The starting design is a 78-residue minibinder that sits across a strand and the neighbouring helices of its target, a DUF922 domain-containing protein from Nonlabens. All structures and binding effects described here are computed predictions, not measurements.

Target sequence: MMKLAWCFVFLLVLNSNPSEYFTYADHPVLTWEDFKGVPPQNTRHFASVNTGIAYNYEVKILNGDFHLSYEVESQFYPQLSWKKNIQESSRDLLAHEQLHWDISEIYARKLRTALSKYRPRKSYKTDLNEIFQKIESERRKLQKQYDRETNHGINKEEQARWYIKIKEQLFKTTHL

Starting design: MIIKLIIKLLKKSSGGSISLDDDLIEDILQQFGLDEDEVYNEDKWAYVELEDENTLNIYIYDIDTGKPLKISIELGDI

This is the structural model for those sequences.
Amino acid sequence: MMKLAWCFVFLLVLNSNPSEYFTYADHPVLTWEDFKGVPPQNTRHFASVNTGIAYNYEVKILNGDFHLSYEVESQFYPQLSWKKNIQESSRDLLAHEQLHWDISEIYARKLRTALSKYRPRKSYKTDLNEIFQKIESERRKLQKQYDRETNHGINKEEQARWYIKIKEQLFKTTHL
Amino acid sequence: MIIKLIIKLLKKSSGGSISLDDDLIEDILQQFGLDEDEVYNEDKWAYVELEDENTLNIYIYDIDTGKPLKISIELGDI
Repeated sequence: MMKLAWCFVFLLVLNSNPSEYFTYADHPVLTWEDFKGVPPQNTRHFASVNTGIAYNYEVKILNGDFHLSYEVESQFYPQLSWKKNIQESSRDLLAHEQLHWDISEIYARKLRTALSKYRPRKSYKTDLNEIFQKIESERRKLQKQYDRETNHGINKEEQARWYIKIKEQLFKTTHL
Repeated sequence: MIIKLIIKLLKKSSGGSISLDDDLIEDILQQFGLDEDEVYNEDKWAYVELEDENTLNIYIYDIDTGKPLKISIELGDI
């Protein structure tokens, strides 16, 4: 008397979800595999790093005193950063994009320093917003100057000068 | 979708602000039917924040003059 055994094959689809973002602390060095986005149509550029500086804060009032806690991250968005069809010999372009990522981290560190020196008071929402705006205005000016002077990485002599400048700033701020 | 990711990050960050690069700001403006060429260009910078879980605020500033522009978008069905 043979029993019919029903074998159910459960297909477990194990998907590794790509990170929605990563931080500089976890992923300081870029590779072209990090650039997963779709290039815009009609762009003259061969690649673009798309990042954000995110900060969060909380202010608590304890015994009449204001206490600030904060978090600052330089974030890279793989699905929003893109490259055109780039040949394998495009390491110079990757090095150019890497400095954009490095500059973002330098300014995240500058923001952390500015926040660490801030003494919270009743106007903290306005004060924190002004601190954030000042740091970000400076970052955007530097990022634009970098692209202008290097001609988006095409000017090799200027690229080398900027590489030294930015790597020195990273080393000076590593502890922040 | 860019905007859904950004809103998700803003909710996860407990009401912080995110400064975004130009391509991301332009894509957000375009998704809401705004003429990005009229309000944004490479001489601007922007950040976003979420107000009351339902309103996306976009703050745009001229890099050189600091001239501000605020755009508020009600998040209905996104």

The binder's first helix rests on target Glu20, Tyr77 and Leu80. Further along, binder Asp21 and Asp22 form salt bridges with a basic patch made by target Arg139, Arg140 and Lys144. The binder's sheet leans on the helix carrying that patch, using its own Trp45, Tyr47 and Tyr61. Each variant makes one or more swaps in the parent, the best binder design so far, and is compared with it.

## Variant 1: Leu20→Pro, Trp45→Tyr, Tyr61→His

Together, Leu20→Pro in a loop and Trp45→Tyr and Tyr61→His in the sheet give a predicted gain. Pro20 gives up leucine's packing against target Tyr77 but keeps the backbone hydrogen bond to target Arg140. Compared with tryptophan, Tyr45 trades target Gln133 and Glu136 for Lys141 and Lys144, and adds a hydrogen bond to target Ser137. His61 lets go of target Gln133. Tyrosine may suit this polar helix face, though no swap can be credited alone. All three carry forward.

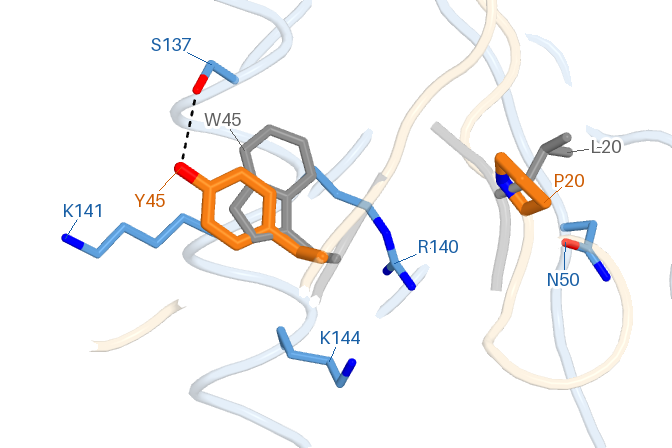
Trp45→Tyr and Leu20→Pro near target Asn50, Ser137, Arg140 and Lys144, with the old binder overlaid on the new pose, old side chains gray, new ones orange and target residues blue. Dashes in these pictures mark polar contacts in a single prediction; the text counts only contacts that most of the models share.

## Variant 2: Ile18→Met, Asp21→Lys, Glu49→Arg

Combining Ile18→Met, Asp21→Lys and Glu49→Arg brings a large predicted loss, and the binder can no longer be placed reliably. In the parent, Ile18 lies against target Tyr77, Asp21 hydrogen-bonds to target Ser48 and Asn50, and Glu49 to target Gln133. Turning two acids into bases near a basic patch is a plausible cause.

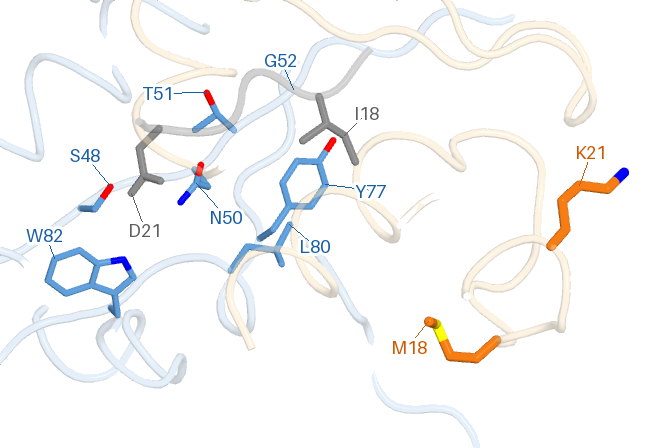
Asp21→Lys and Ile18→Met overlaid on the parent's pose, near target Ser48, Asn50, Tyr77 and Leu80.

## Variant 3: Pro20→Ser, Glu49→Pro

Pro20→Ser with Glu49→Pro is a large predicted loss, leaving no dependable pose. Serine may loosen the loop that bonds to target Arg140. Proline cannot replace glutamate's hydrogen bond to target Gln133 and, lacking a backbone NH, may also disrupt the binder's second strand.

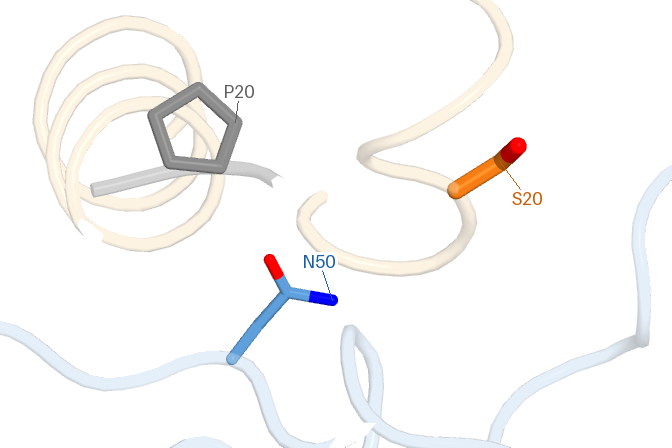
Pro20→Ser overlaid on the parent's pose, beside target Asn50.

## Variant 4: Asp64→Leu

The loop swap Asp64→Leu produces a predicted loss. Aspartate forms a salt bridge with target Arg148, whereas uncharged leucine finds no lasting partner. Losing that charge pair probably contributes, and binder Ser14 also loses contacts along target Tyr55 to Tyr57.

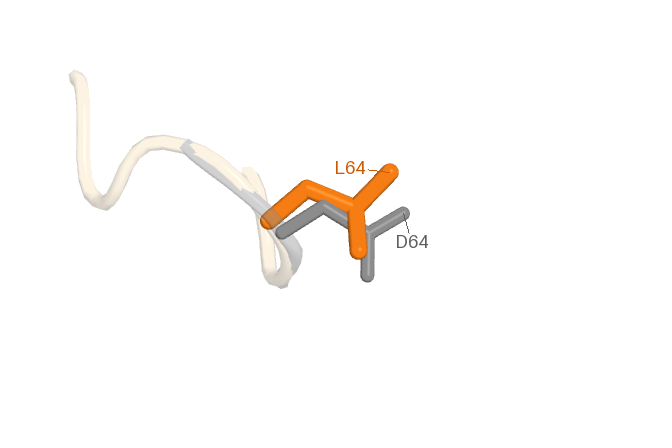
Asp64→Leu with the old binder overlaid on the new pose and no target residue near enough to draw.

## Variant 5: Ser17→Val, Asp35→Asn

Ser17→Val in the first strand and Asp35→Asn in a loop yield a predicted gain. Val17 drops serine's hydrogen bond to target Glu136 but retains backbone pairing with target Ile53 and packing against target Phe132. Valine favors strands and may better suit these nonpolar neighbours. Position 35 has no stable target contact either way, though its contribution cannot be excluded. Elsewhere, binder Leu9 gains packing against target Leu80. Both swaps join the parent.

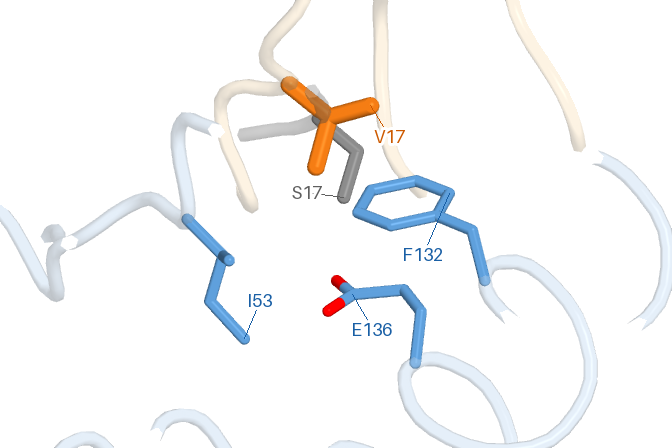
Ser17→Val beside target Ile53, Phe132 and Glu136.

## Variant 6: Gly16→Leu, Pro20→Trp

Pairing Gly16→Leu with Pro20→Trp causes a large predicted loss. Leu16 meets target Ala54, which glycine only brushes, and Trp20 reaches target Tyr77 while losing the backbone bond to target Arg140. The pose shifts, and binder Leu9 leaves target Glu20 and Leu80. The added bulk seems to buy local packing at the expense of the wider fit.

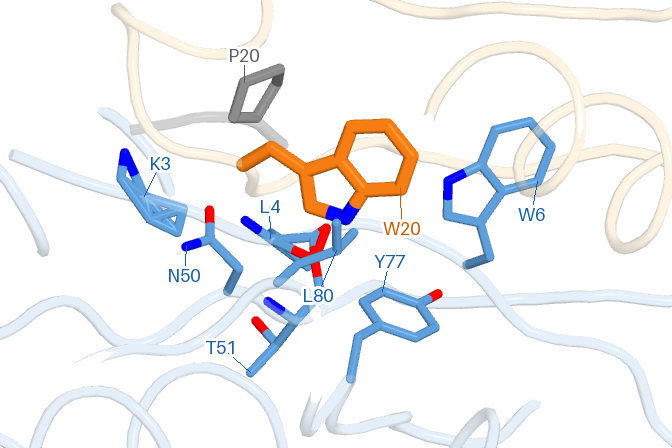
Pro20→Trp among target residues including Trp6, Asn50, Tyr77 and Leu80.

## Variant 7: Ser13→Asn

Ser13→Asn, in the loop after the first helix, comes out as a predicted loss. Its hydrogen bond moves from target Gln75 to Asn56, while binder Leu9 loses target Glu20 and binder Ala46 loses its backbone bond to target Arg140. The shorter serine may fit the spacing better.

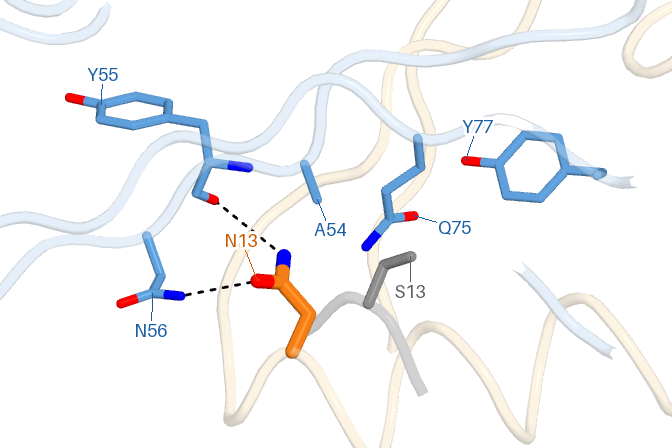
Ser13→Asn near target Asn56, Gln75 and Tyr77.

## Variant 8: Leu9→Ile, Gly16→Arg

With Leu9→Ile in the first helix and Gly16→Arg in the first strand, the result is a predicted loss. Ile9 keeps target Glu20 and Tyr77 but misses Leu80. Arg16 gains backbone pairing with target Tyr55, yet the binder shifts, breaking the pairing of its Val17 and Ser19 with target Ile53 and Thr51. That disturbed alignment may be the cost.

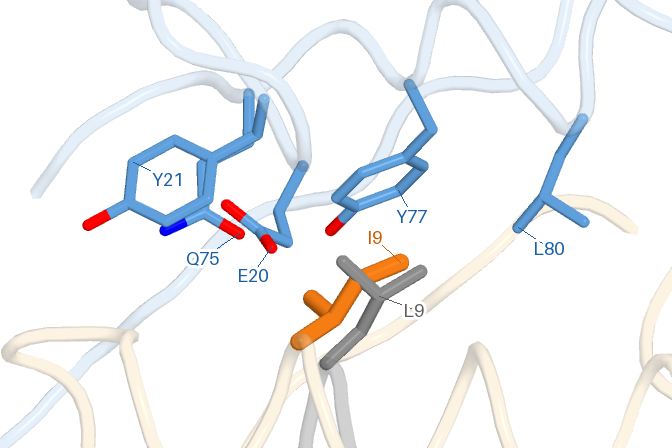
Leu9→Ile near target Glu20, Tyr77 and Leu80.

## Variant 9: Gly16→Arg

On its own, Gly16→Arg gives a large predicted loss. Like glycine, arginine only grazes the target, and now binder Leu9 loses target Leu80 and binder Asp21 its backbone bond to target Asn50. Position 16 appears to tolerate bulk poorly. The milder loss in the previous variant suggests that Ile9 offsets some of the damage.

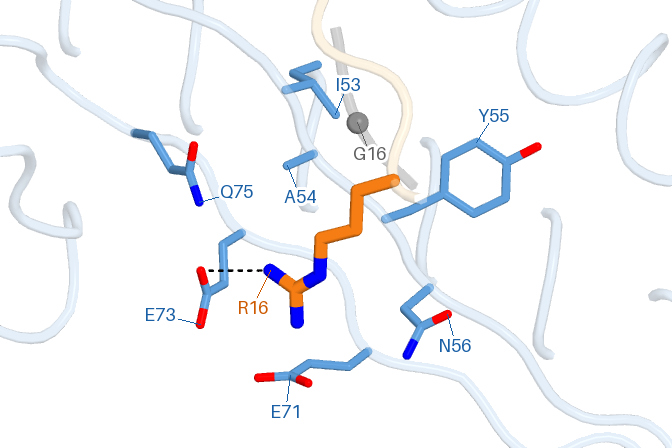
Gly16→Arg near target Ala54, Tyr55 and Gln75.

## Variant 10: Val48→Phe

Val48→Phe in the second strand leads to a large predicted loss. Neither side chain steadily touches the target, so direct contacts do not explain it. The ring may strain the binder's own packing, which would fit binder Leu9, Lys12 and Val17 all losing target contacts.

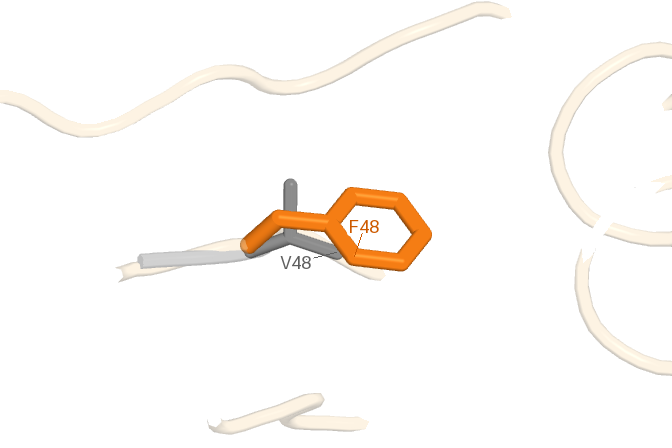
Val48→Phe with the old binder overlaid on the new pose and no target residue within drawing range.

## Variant 11: Ile6→Phe, Lys12→Ala, Glu42→Pro

Ile6→Phe, Lys12→Ala and Glu42→Pro add up to a large predicted loss. In the first helix, Phe6 only skims target Leu80, where isoleucine packs, and Ala12 cannot make lysine's salt bridge to target Glu20. Pro42, in a loop, gains a backbone bond to target Lys144, but pairing with target Thr51 and Ile53 disappears. A less secure first helix may be responsible.

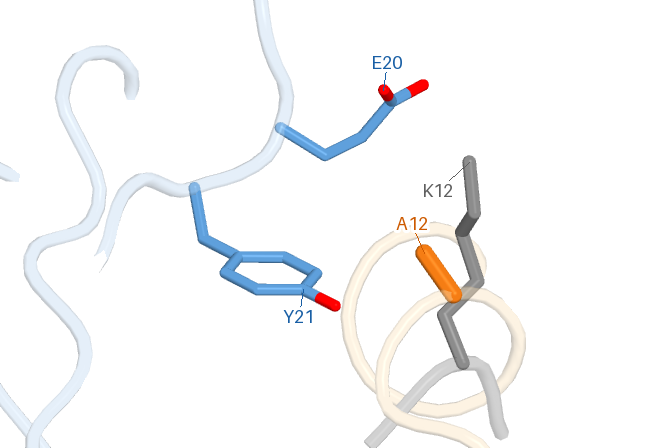
Lys12→Ala beside target Glu20 and Tyr21.

## Variant 12: Leu9→Met, Ser19→Trp, Ile63→Trp

The trio Leu9→Met, Ser19→Trp and Ile63→Trp registers a large predicted loss. Met9 keeps leucine's partners. Ser19 pairs with the backbone of target Thr51 and hydrogen-bonds to target Glu136 and Arg139, whereas Trp19 settles among target Ile53, Tyr55, Leu111, Phe132 and Ile135. The binder's strand slides by two residues, and position 63 moves from target Lys141 and Lys144 toward Gln133. Even extensive hydrophobic packing apparently fails to repay this rearrangement.

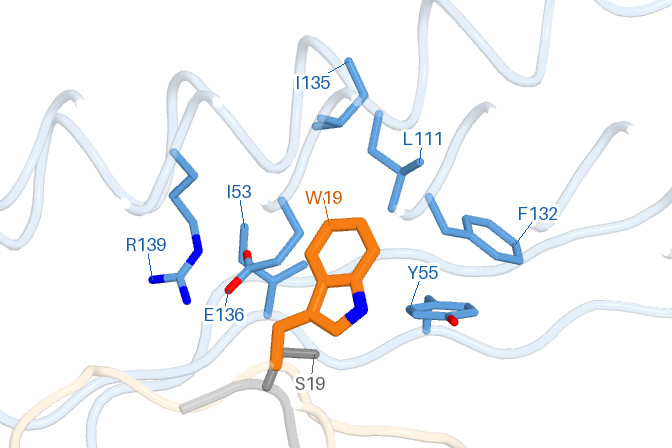
Ser19→Trp near target Ile53, Tyr55, Phe132 and Glu136, with the old binder overlaid on the new pose.

## Variant 13: Ile18→Val

Ile18→Val removes a single carbon from the first strand, for a large predicted loss. Isoleucine presses against target Tyr77 and Leu80, while valine scarcely reaches them, and binder Leu9 also loses that leucine. The extra length probably holds this hydrophobic cluster together.

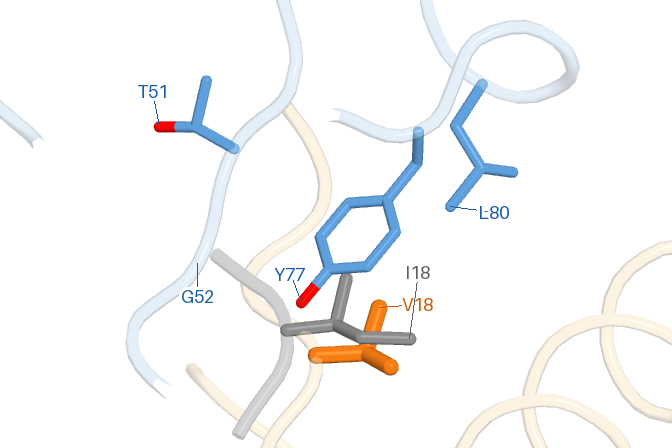
Ile18→Val beside target Thr51, Gly52, Tyr77 and Leu80.

## Variant 14: Tyr45→Ile

For Tyr45→Ile in the second strand, the outcome is a large predicted loss. Isoleucine keeps target Ser137 and Arg140 and adds Gln133 and Glu136, but the binder moves, and its first helix loses contacts with target Glu20, Gln79 and Leu80. An aromatic ring may space the sheet better against the target helix.

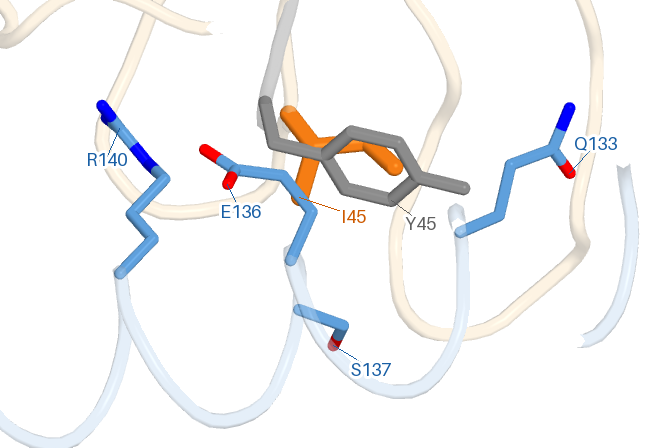
Tyr45→Ile near target Gln133, Glu136, Ser137 and Arg140, with the old binder overlaid on the new pose.

## Variant 15: Lys12→Ala, Asp22→Ser

Lys12→Ala plus Asp22→Ser results in a large predicted loss, with no trustworthy pose. In the parent, these helical residues form salt bridges to target Glu20 and Lys144, respectively. They may anchor opposite sides of the interface, though their effects cannot be separated here.

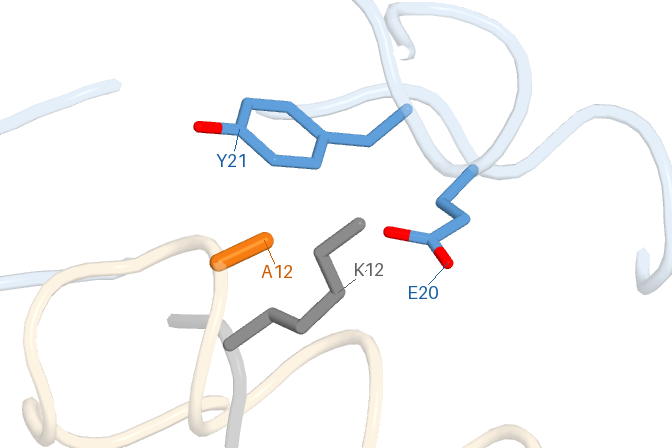
Lys12→Ala with target Glu20 and Tyr21.

## Variant 16: Gly15→Ile, Asp23→Asn

Making Gly15→Ile and Asp23→Asn together incurs a large predicted loss. Ile15 rests on target Ala54, where the loop's glycine makes only glancing contact nearby. In the second helix, Asn23 stays against target Pro40 but loses the hydrogen bond to target Thr43. The first helix also sheds contacts, perhaps because the adjoining loop needs glycine's flexibility.

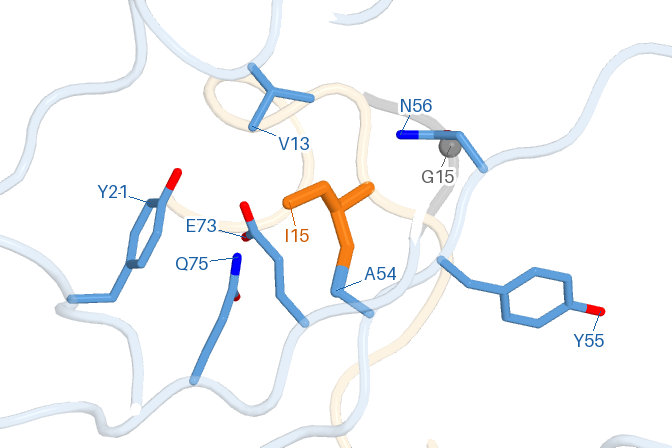
Gly15→Ile near target Ala54, Tyr55 and Asn56, with the old binder overlaid on the new pose.

## Variant 17: Leu9→Ile

On its own, Leu9→Ile gives a large predicted gain and is kept. Both side chains touch target Glu20, Tyr77 and Leu80, so the immediate partners do not explain it. Elsewhere, binder Ser13 gains packing against target Tyr21, binder Gly15 pairs with the backbone of target Tyr55, and binder Ile63 reaches target Arg140, although binder Val17 leaves target Phe132. Isoleucine's different branching may let the whole binder settle more favorably.

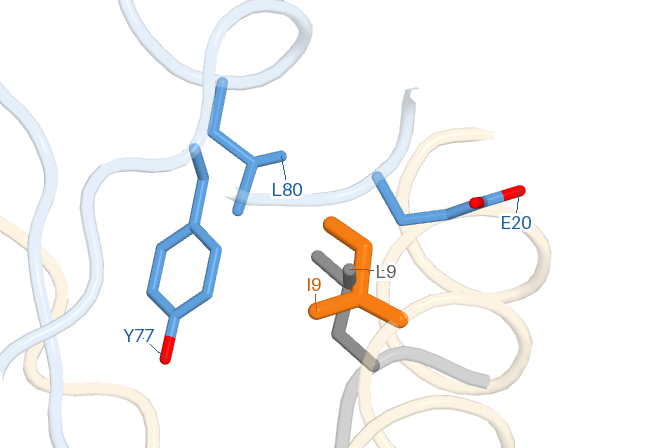
Leu9→Ile beside target Glu20, Tyr77 and Leu80.

## What this target wants

Variant 17 is the best design overall, with a confidently modelled interface and a large predicted gain over the start. It carries Leu9→Ile, Ser17→Val, Leu20→Pro, Asp35→Asn, Trp45→Tyr and Tyr61→His.

Final design: MIIKLIIKILKKSSGGVISPDDDLIEDILQQFGLNEDEVYNEDKYAYVELEDENTLNIYIHDIDTGKPLKISIELGDI

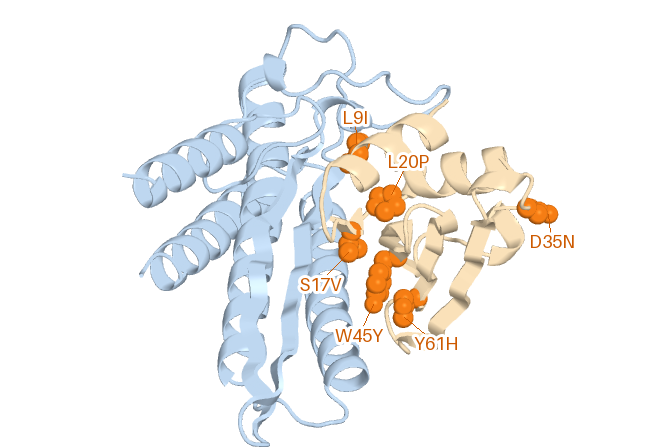
The final complex, with the target pale blue, the binder pale orange and side chains that differ from the start as orange spheres.

The predictions favor a binder whose backbone at positions 15, 17 and 19 pairs with target Tyr55, Ile53 and Thr51. Beside that pairing, they favor isoleucine at binder positions 9 and 18 to cover target Tyr77 and Leu80, a small polar serine at 13, and an aromatic residue at 45 against target Ser137 and Arg140. Complementary charges surround these contacts: binder Lys8 and Lys12 face target Glu20, binder Asp22 meets target Lys144, and aspartate fares better than leucine at binder position 64.

The predictions disfavor bulk at binder positions 16 and 48 and a shorter side chain at 18. Less certainly, since the swaps come in groups, they also favor keeping the binder's Gly15, Ser19, Pro20 and acidic run from Asp21 to Asp23. Above all, they argue against adding local packing that unseats the first helix or pulls the strand out of alignment.